# Side-chain requirements of a nanobody against a Bacteroidota thioesterase superfamily protein

Target sequence: MPQSFNLEKLNKMCKNTMMEHLGIEFTEVSEGRLVAKMPIDERTIQPMKRLHGGATMALAESVGSAGSLTLVDPTKYAVLGVEISGSHVGATSGDFVIATGTIQHQGKTSHVWEIRVEDKNGKLISICRLTNRIIPIKSEK

Starting nanobody sequence: QVQLVETGGGLVQPGGSLRLSCTASGFPVSLAIMTWYRQAPGKQRELVAVIVAVLDETNYTDSVRGRFTISRDNTKNMVYLQMNSLKPEDTAVYYCNVVGSDSWGQGTQVTVSS

Backbone model:
Amino acid sequence: MPQSFNLEKLNKMCKNTMMEHLGIEFTEVSEGRLVAKMPIDERTIQPMKRLHGGATMALAESVGSAGSLTLVDPTKYAVLGVEISGSHVGATSGDFVIATGTIQHQGKTSHVWEIRVEDKNGKLISICRLTNRIIPIKSEK
Amino acid sequence: QVQLVETGGGLVQPGGSLRLSCTASGFPVSLAIMTWYRQAPGKQRELVAVIVAVLDETNYTDSVRGRFTISRDNTKNMVYLQMNSLKPEDTAVYYCNVVGSDSWGQGTQVTVSS
């Protein structure tokens, strides 16, 4: 396997992106698993002051897309999001959520991730699935 | 907006060397996956070299491996391609780019002939 991303490098890649603007930080990385946290504050709330479901989907997308990047040789392949779905099943009064992504299918041209979003007490807030396409960099002309 | 300007091309004899430069604006090279491509007349643009800046990892197409070196200067926001042991088949317009962008500069012509 080529050299894999560590947490420092993953979080460095968030700079100047939506992930930085939403306060998304990666906290654990291992093969086929990636964990991040996101604050619940003025950046991520909706008009009724609850966590925005769209912000939660952005968190889930970020976890699965970065997760796929850790599983490919980034000098040869790019990761493109194809489809994300999610069910928002819980609410929390806490000040952050935790997204745990686990690889469910690791094919040559596609990855499928499950992302569970929970509050600090382990309450399930959302359950998401992300499909990524894996394409050679040379095909991006 | 992404802008890329290639310089440093020229006419050189086989076995010679050239260093190409790419000035990037609109994004930091230090956080990017930067590429060099080349296109010979009548042929498709082909990938030559890649650098994943945050990892300091590189890769090359087989025909240039060992002869070409991609590098960057994060403070100047520039990418380079050092081309050694040049061959006539290296003759092409050379382009730099960033993964995820379809914006292309004008490129720089490299001609290798005796």
């Amino acid at each position: 396997m080529p050299q894999s991303f560590n947490l420092e490098k993953l979080n460095k890649m968030c700079k100047n992106t939506m992930m930085e603007h939403l306060g998304i930080e990666f906290t654990e990385v291992s093969e086929g698993r990636l964990v991040a946290k996101m604050p619940i504050d003025e950046r991520t709330i909706q008009p009724m002051k609850r966590l925005h479901g769209g912000a939660t989907m952005a968190l889930a997308e970020s976890v699965g897309s970065a997760g796929s990047l850790t599983l490919v040789d980034p000098t040869k392949y790019a990761v493109l999001g194809v489809e994300i779905s999610g069910s928002h099943v819980g609410a929390t009064s806490g000040d952050f959520v935790i997204a745990t992504g686990t690889i469910q299918h690791q094919g040559k041209t596609s990855h499928v991730w499950e992302i569970r979003v929970e509050d600090k007490n382990g309450k399930l807030i959302s359950i998401c699935r992300l499909t990524n396409r894996i394409i050679p960099i040379k095909s991006e002309k | 907006q992404v802008q890329l300007v290639e310089t440093g091309g020229g006419l050189v004899q086989p076995g010679g060397s050239l260093r190409l430069s790419c000035t990037a604006s609109g994004f930091p090279v230090s956080l990017a996956i930067m590429t060099w491509y080349r296109q010979a007349p009548g042929k498709q643009r082909e990938l030559v070299a890649v650098i994943v800046a945050v990892l300091d990892e590189t890769n090359y197409t087989d025909s240039v491996r060992g002869r070409f070196t991609i590098s960057r200067d994060n403070t100047k926001n520039m990418v380079y391609l050092q081309m050694n042991s040049l061959k006539p088949e290296d003759t092409a317009v050379y382009y730099c780019n960033v993964v995820g962008s379809d914006s292309w500069g004008q490129g720089t012509q490299v001609t290798v002939s005796s």

The target was a thioesterase superfamily protein from Bacteroidota. In the starting complex, the nanobody's CDR2 lay against a target helix bearing Lys9, Lys12 and Met13 and a target loop containing Pro74 and Thr75. Its CDR3 and framework met the target's C-terminal stretch around Ile137. All structures and effects on binding were computed rather than measured. Residues were numbered sequentially along each chain, not by an antibody scheme, and each mutant was compared with its parent, the best design up to that point.

## The CDR3 and CDR2 tips

Gly100→Ser was predicted to be essentially indistinguishable from the parent. Serine kept the backbone hydrogen bond to target Glu140 and added another through its hydroxyl. Such a bond may gain little when water can serve either partner equally well, and the mutation was not kept.

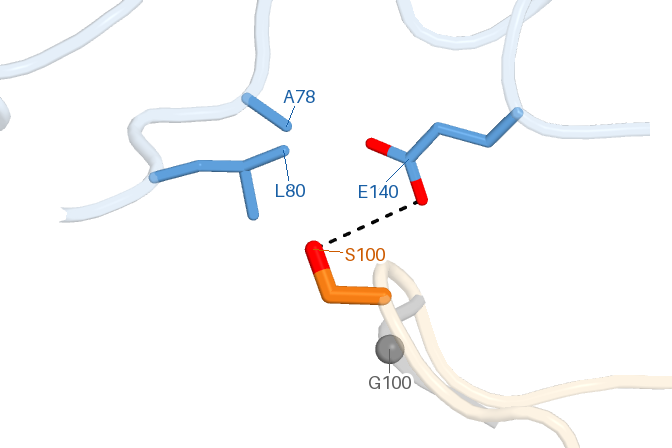
Gly100→Ser, with the old residue in gray, the new in orange and target Ala78, Leu80 and Glu140 in blue. These views use one predicted model apiece and draw its polar contacts as dashes; the text follows the consensus of the predictions, so the two can differ.

Val54→Tyr left the binder about equally potent in the prediction. Valine had rested against target Lys9, Lys12 and Met13, whereas tyrosine met only Met13. Binder Leu31 lost target Lys12, but binder Ile33 and Val50 reached target Ile137, so gains and losses may have cancelled. The starting design remained the parent.

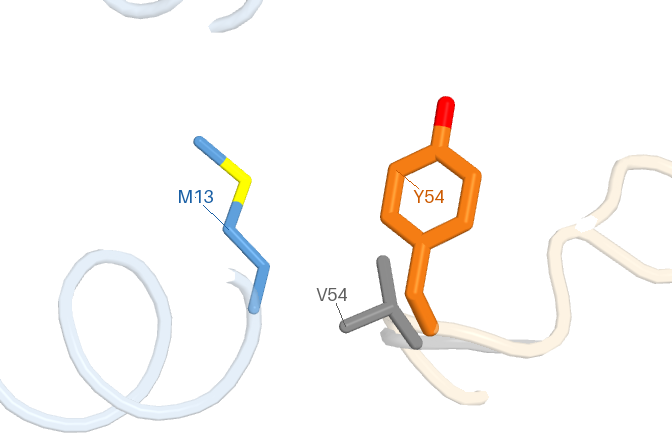
Val54→Tyr beside target Met13, with the old binder laid onto the new pose.

## The face formed by the three CDRs

Once Leu31→Glu + Ile33→Val + Gly100→Ser was in the sequence, predicted affinity was far lower, and no reliable binding pose emerged. Leu31 had leaned on target Lys12, and Ile33 had grazed target Pro74 and Ile137. Since Ser100 alone had been neutral, suspicion fell on the two CDR1 mutations, both of which removed hydrophobic surface.

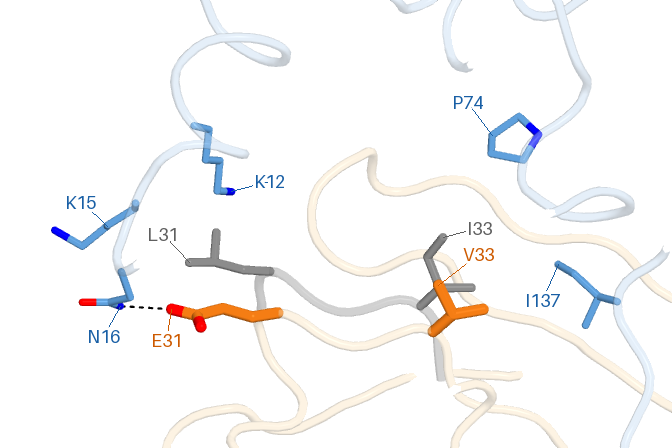
Leu31→Glu + Ile33→Val near target Lys12, Pro74 and Ile137.

Modelling Leu55→Val + Thr58→His + Val99→Trp suggested much poorer binding, without a dependable pose. Leu55 had covered target Phe5 and Lys9, Thr58 had brushed target Thr75, and Val99 had sat on target Ile137. Shorter reach at position 55 or excess bulk at 99 could have been responsible.

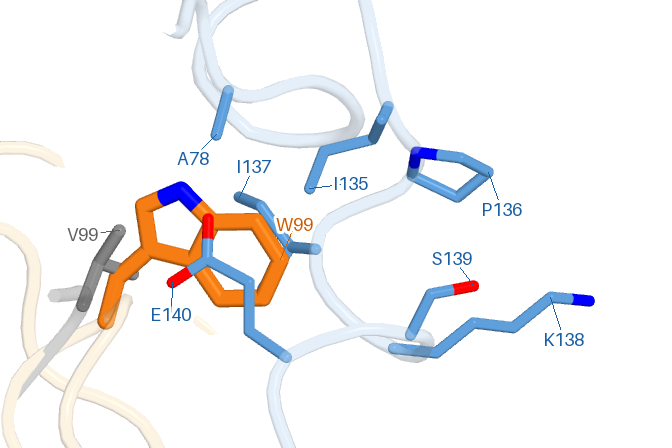
Val99→Trp near target Ala78, Ile135 and Ile137, with the mutant laid onto the parent's pose.

For Val50→Tyr + Glu57→Asp + Thr58→Ser, the prediction was severely impaired binding, and the complex could not be placed with confidence. A large ring replaced the valine against target Thr75, while aspartate preserved the negative charge that had lain near target Asp73. Crowding at position 50 was plausible but was not tested separately.

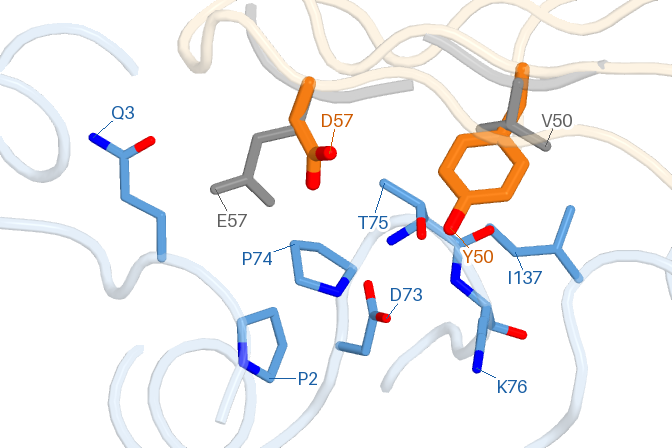
Val50→Tyr + Glu57→Asp near target Asp73, Thr75 and Ile137, with the mutant laid onto the parent's pose.

With Val54→Tyr + Val99→Phe + Gly100→Arg, the binder was expected to bind more avidly, and this mutant became the parent. Where Val99 had reached only target Ile137, Phe99 spanned Ala78, Ile135 and Ile137, a nonpolar patch well suited to a phenyl ring. Arg100 lay against target Ile135 and gave up the backbone bond to Glu140, while Tyr54 only grazed target Met13. Binder Tyr37 also gained a hydrogen bond to the backbone of target Ser139. Tyr54 alone had been neutral, which pointed toward the CDR3 pair without distinguishing between them.

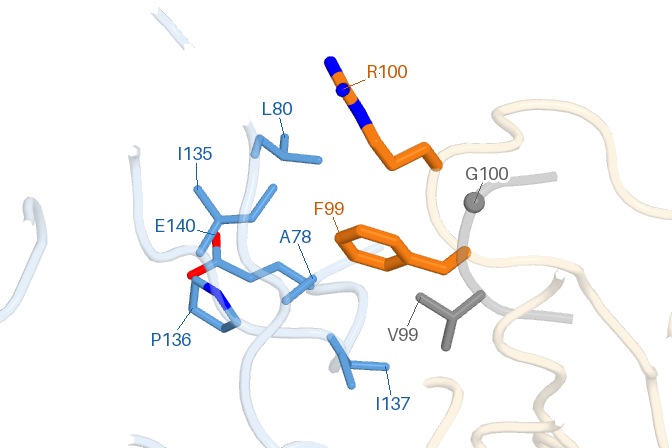
Val99→Phe + Gly100→Arg with target Ala78, Leu80, Ile135, Ile137 and Glu140.

## CDR2 between the target's helix and loop

Glu57→Leu was flagged as probably no different from the parent in predicted binding, and was not kept. In this parent, Glu57 had formed a salt bridge with target Lys9. Leucine instead touched target Pro74, and the backbone of binder Leu55 gained a hydrogen bond to target Lys9, apparently an even exchange.

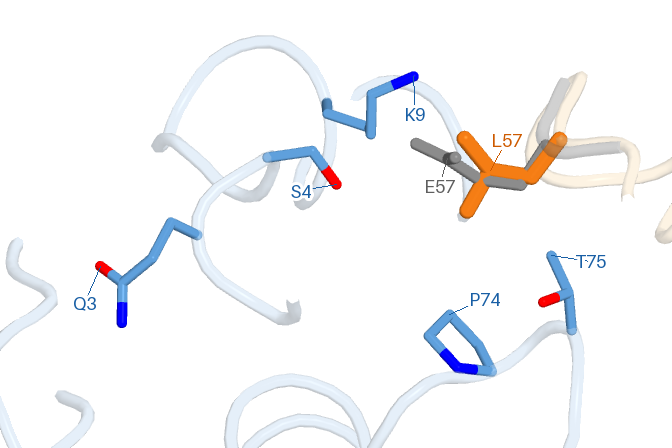
Glu57→Leu with target Lys9, Pro74 and Thr75.

Val29→Ala + Ser30→Gly + Glu57→Leu rendered the modelled binder more potent, and all three mutations were carried forward. Leu57 again gave up the salt bridge but now covered both Pro74 and Thr75 of the target. Positions 29 and 30 made no lasting target contact before or after. Because Leu57 alone had been neutral, the CDR1 changes presumably helped indirectly, perhaps through loop shape.

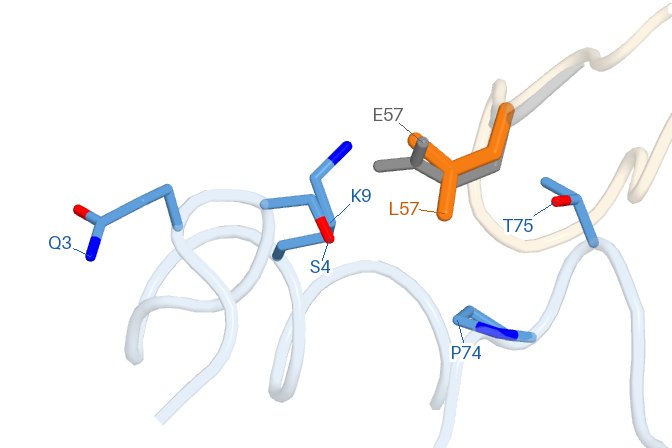
Glu57→Leu in the triple mutant, with target Lys9, Pro74 and Thr75.

After Thr35→Ile + Leu55→Arg + Phe99→Leu was introduced, computed affinity fell steeply and no credible pose remained. Leu55 had nestled among target Phe5, Lys9, Met13 and Pro74, a largely nonpolar site where arginine would also face a like charge. Leucine at 99 removed the aromatic ring, while Thr35 had only skimmed target Ile137. The separate costs were unresolved.

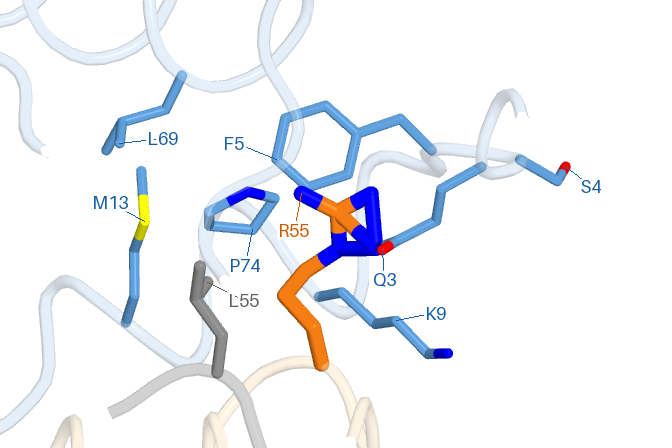
Leu55→Arg among target Phe5, Lys9, Met13, Leu69 and Pro74.

Evaluation of Val50→Lys + Tyr54→Met + Phe99→Trp suggested far poorer predicted binding, again with no settled pose. Lysine put a charge where valine had met target Thr75, and methionine replaced a ring only lightly engaged with target Met13 and Leu69. Tryptophan may have been too large for the Phe99 site, although it was never tested alone.

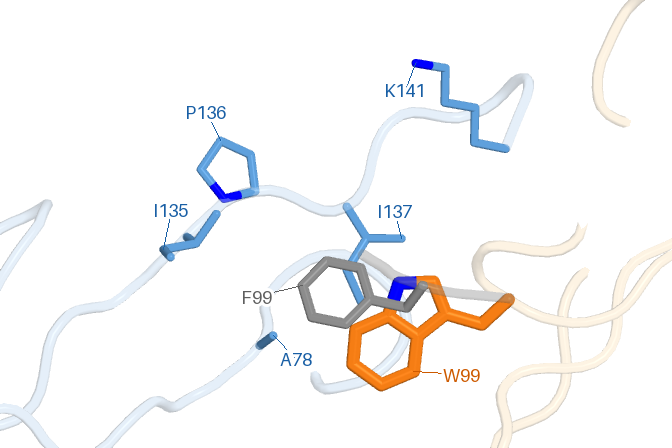
Phe99→Trp with target Ala78, Ile135 and Ile137.

The computed result for Leu57→Tyr was greatly impaired binding. Leucine had fitted against target Pro74 and Thr75, and this one mutation left the complex without a trustworthy pose. Both glutamate and leucine had been accommodated here, so the bulk and rigidity of the ring seemed a likelier cause than its polarity.

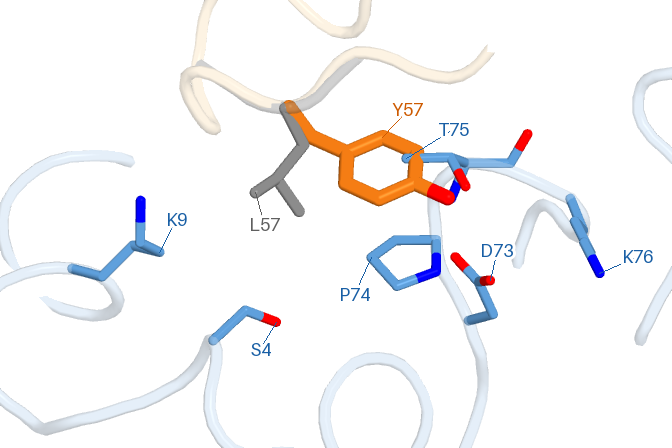
Leu57→Tyr near target Lys9, Pro74 and Thr75, with the mutant laid onto the parent's pose.

## Around target Thr75 and Ile137

With Thr35→Tyr + Thr58→His + Asn59→Ser, the binder was predicted to bind less avidly. Tyr35 gained packing and a hydrogen bond to the backbone of target Ile137, and His58 remained peripheral. However, the shorter Ser59 lost the hydrogen bond to target Thr75, binder Leu57 slipped off that residue, and binder Asp56 lost its salt bridge to target Lys12. These losses appeared to outweigh the new contacts.

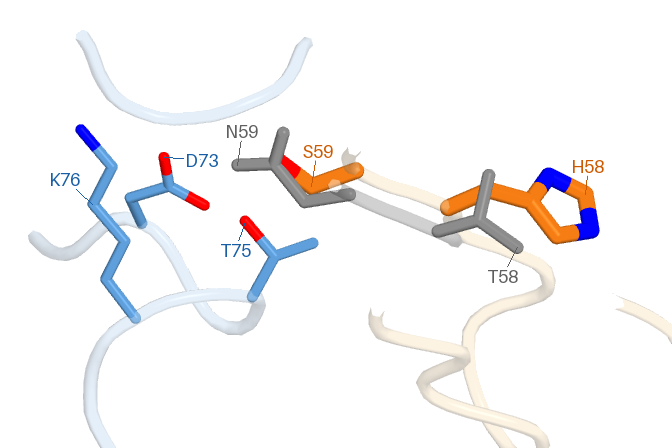
Thr58→His + Asn59→Ser with target Asp73, Thr75 and Lys76.

Ile33→Ser made the binder far less potent in the model, with no well-defined pose. Ile33 had pressed against target Ile137, a contact that a small polar side chain would struggle to replace. As an isolated mutation, it implied a need for hydrophobic bulk here, whether for the contact itself or to support CDR1.

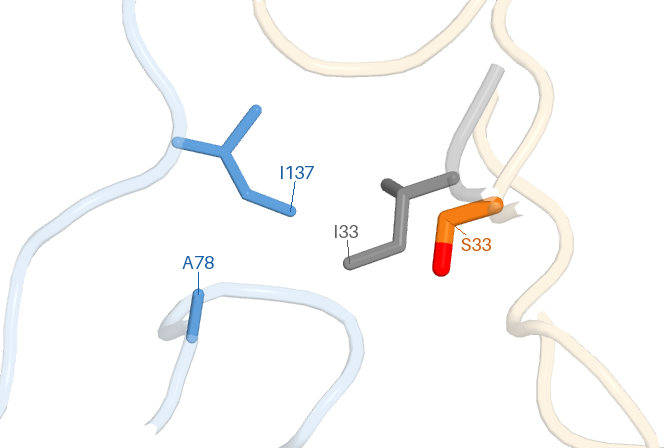
Ile33→Ser with target Ala78 and Ile137.

## The CDR2 tip and the interface rim

Once the reversions Ala29→Val + Tyr54→Val + Arg100→Gly were in place, expected affinity was lower. Position 54 lost its light contact with target Met13 and Leu69, and position 100 lost its contact with target Leu80. Position 29 stayed out of contact, and the bridge from binder Asp56 to target Lys12 disappeared. Phe99 was still present, so at least one of the replaced residues evidently contributed in its own right.

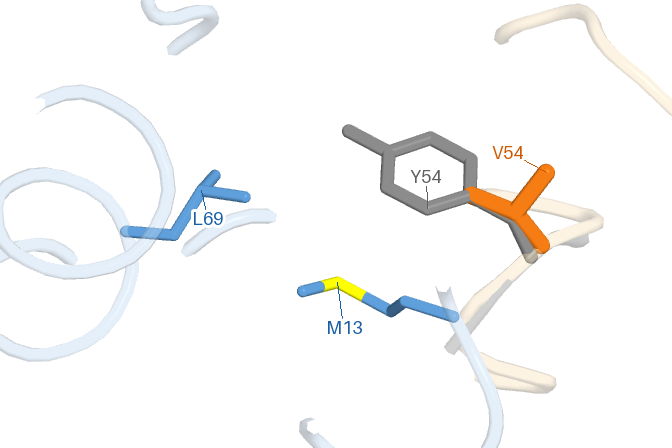
Tyr54→Val with target Met13 and Leu69.

Calculations on Tyr54→Arg + Leu55→Ile + Phe99→Tyr suggested much poorer binding and gave no convincing pose. Arginine brought positive charge toward the target's lysine-bearing helix, isoleucine altered the branching of a closely surrounded leucine, and tyrosine added a hydroxyl at the nonpolar Phe99 site. Any of these could have contributed.

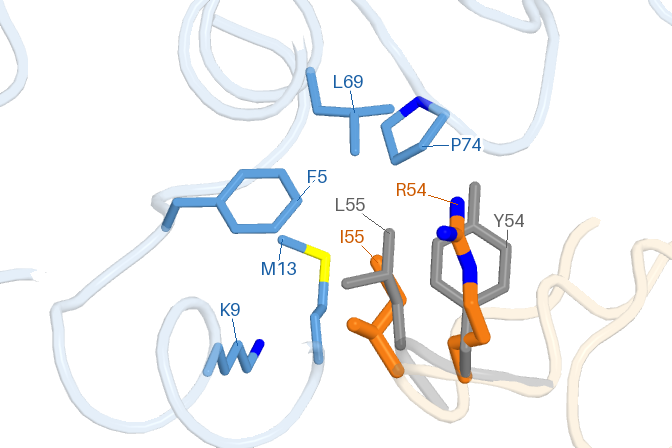
Tyr54→Arg + Leu55→Ile with target Phe5, Lys9, Met13, Leu69 and Pro74.

Ala53→Ile was predicted to be probably tighter than the parent, and was carried forward. Neither side chain made steady contact with the target, and binder Leu57 lost its contact with target Pro74. The contacts therefore did not explain the gain, though the branched side chain might have steadied CDR2.

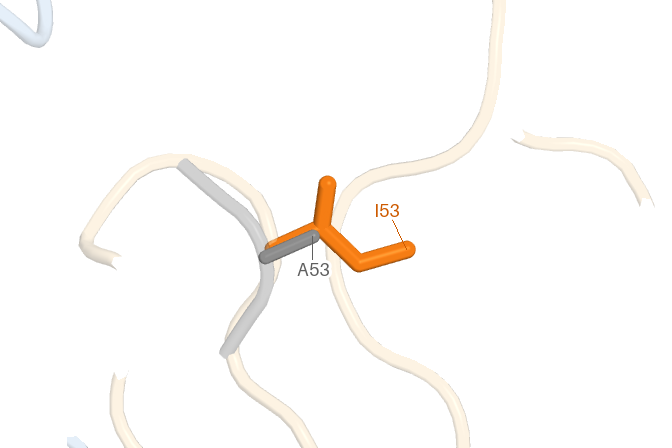
Ala53→Ile, with no target residue close enough to be drawn.

With Val50→Lys + Asp56→Glu + Arg100→Phe, the binder was expected to bind far less avidly. Lys50 kept contact with target Ile137 and hydrogen-bonded to the backbone of Thr75, Glu56 preserved the salt bridge to target Lys12, and position 100 moved from target Ile135 to Leu80. In the binder's framework, however, Tyr37 lost its bond to target Ser139 and Leu47 lost target Lys138. Those losses, or the cost of partly burying a lysine, may have dominated.

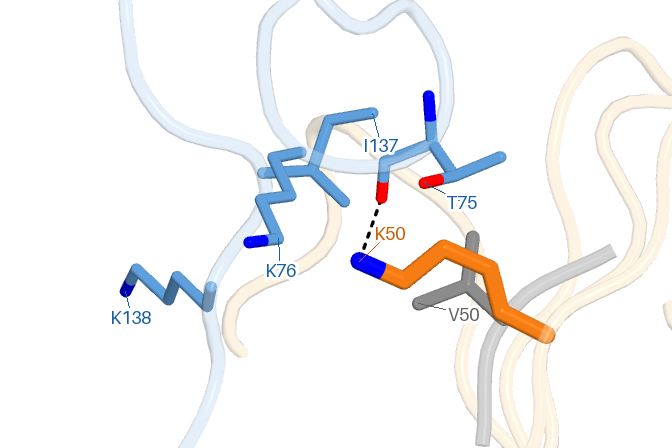
Val50→Lys with target Thr75, Lys76, Ile137 and Lys138.

## The interface as a whole

The best design carried Val29→Ala + Ser30→Gly + Ala53→Ile + Val54→Tyr + Glu57→Leu + Val99→Phe + Gly100→Arg. It was predicted to bind far better than the starting nanobody, through a confidently modelled interface.

Final sequence: QVQLVETGGGLVQPGGSLRLSCTASGFPAGLAIMTWYRQAPGKQRELVAVIVIYLDLTNYTDSVRGRFTISRDNTKNMVYLQMNSLKPEDTAVYYCNVFRSDSWGQGTQVTVSS

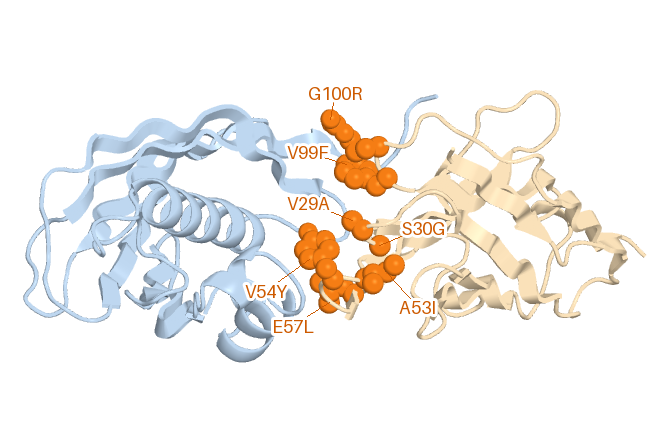
The final complex, with the target in pale blue, the binder in pale orange and side chains that differ from the start as orange spheres.

The predictions favored two hydrophobic anchors. In one, binder Phe99 covered target Ala78, Ile135 and Ile137, with binder Ile33 and Val50 closing around the last of these. In the other, binder Leu55 sat among target Phe5, Lys9, Met13 and Pro74, while binder Val52 and Leu57 met target Thr75 nearby. Polar links ran from binder Asn59 to target Thr75, from binder Asp56 to target Lys12, and from framework Tyr37 and Arg45 to the backbone of the target's tail. Isoleucine at binder position 53 was favored on its own, whereas small residues at 29 and 30, Tyr54, Leu57, Phe99 and Arg100 brought gains only in combination.

The clearest things to avoid were a small polar residue at binder position 33 and a tyrosine ring at 57. Lysine or tyrosine at 50, replacements for Leu55, and tryptophan, tyrosine or leucine at 99 appeared only in strongly disfavored mutants, though always alongside other mutations. Overall, the predictions favored nonpolar side chains of closely matched size, and an added hydrogen bond did not by itself signal a better design.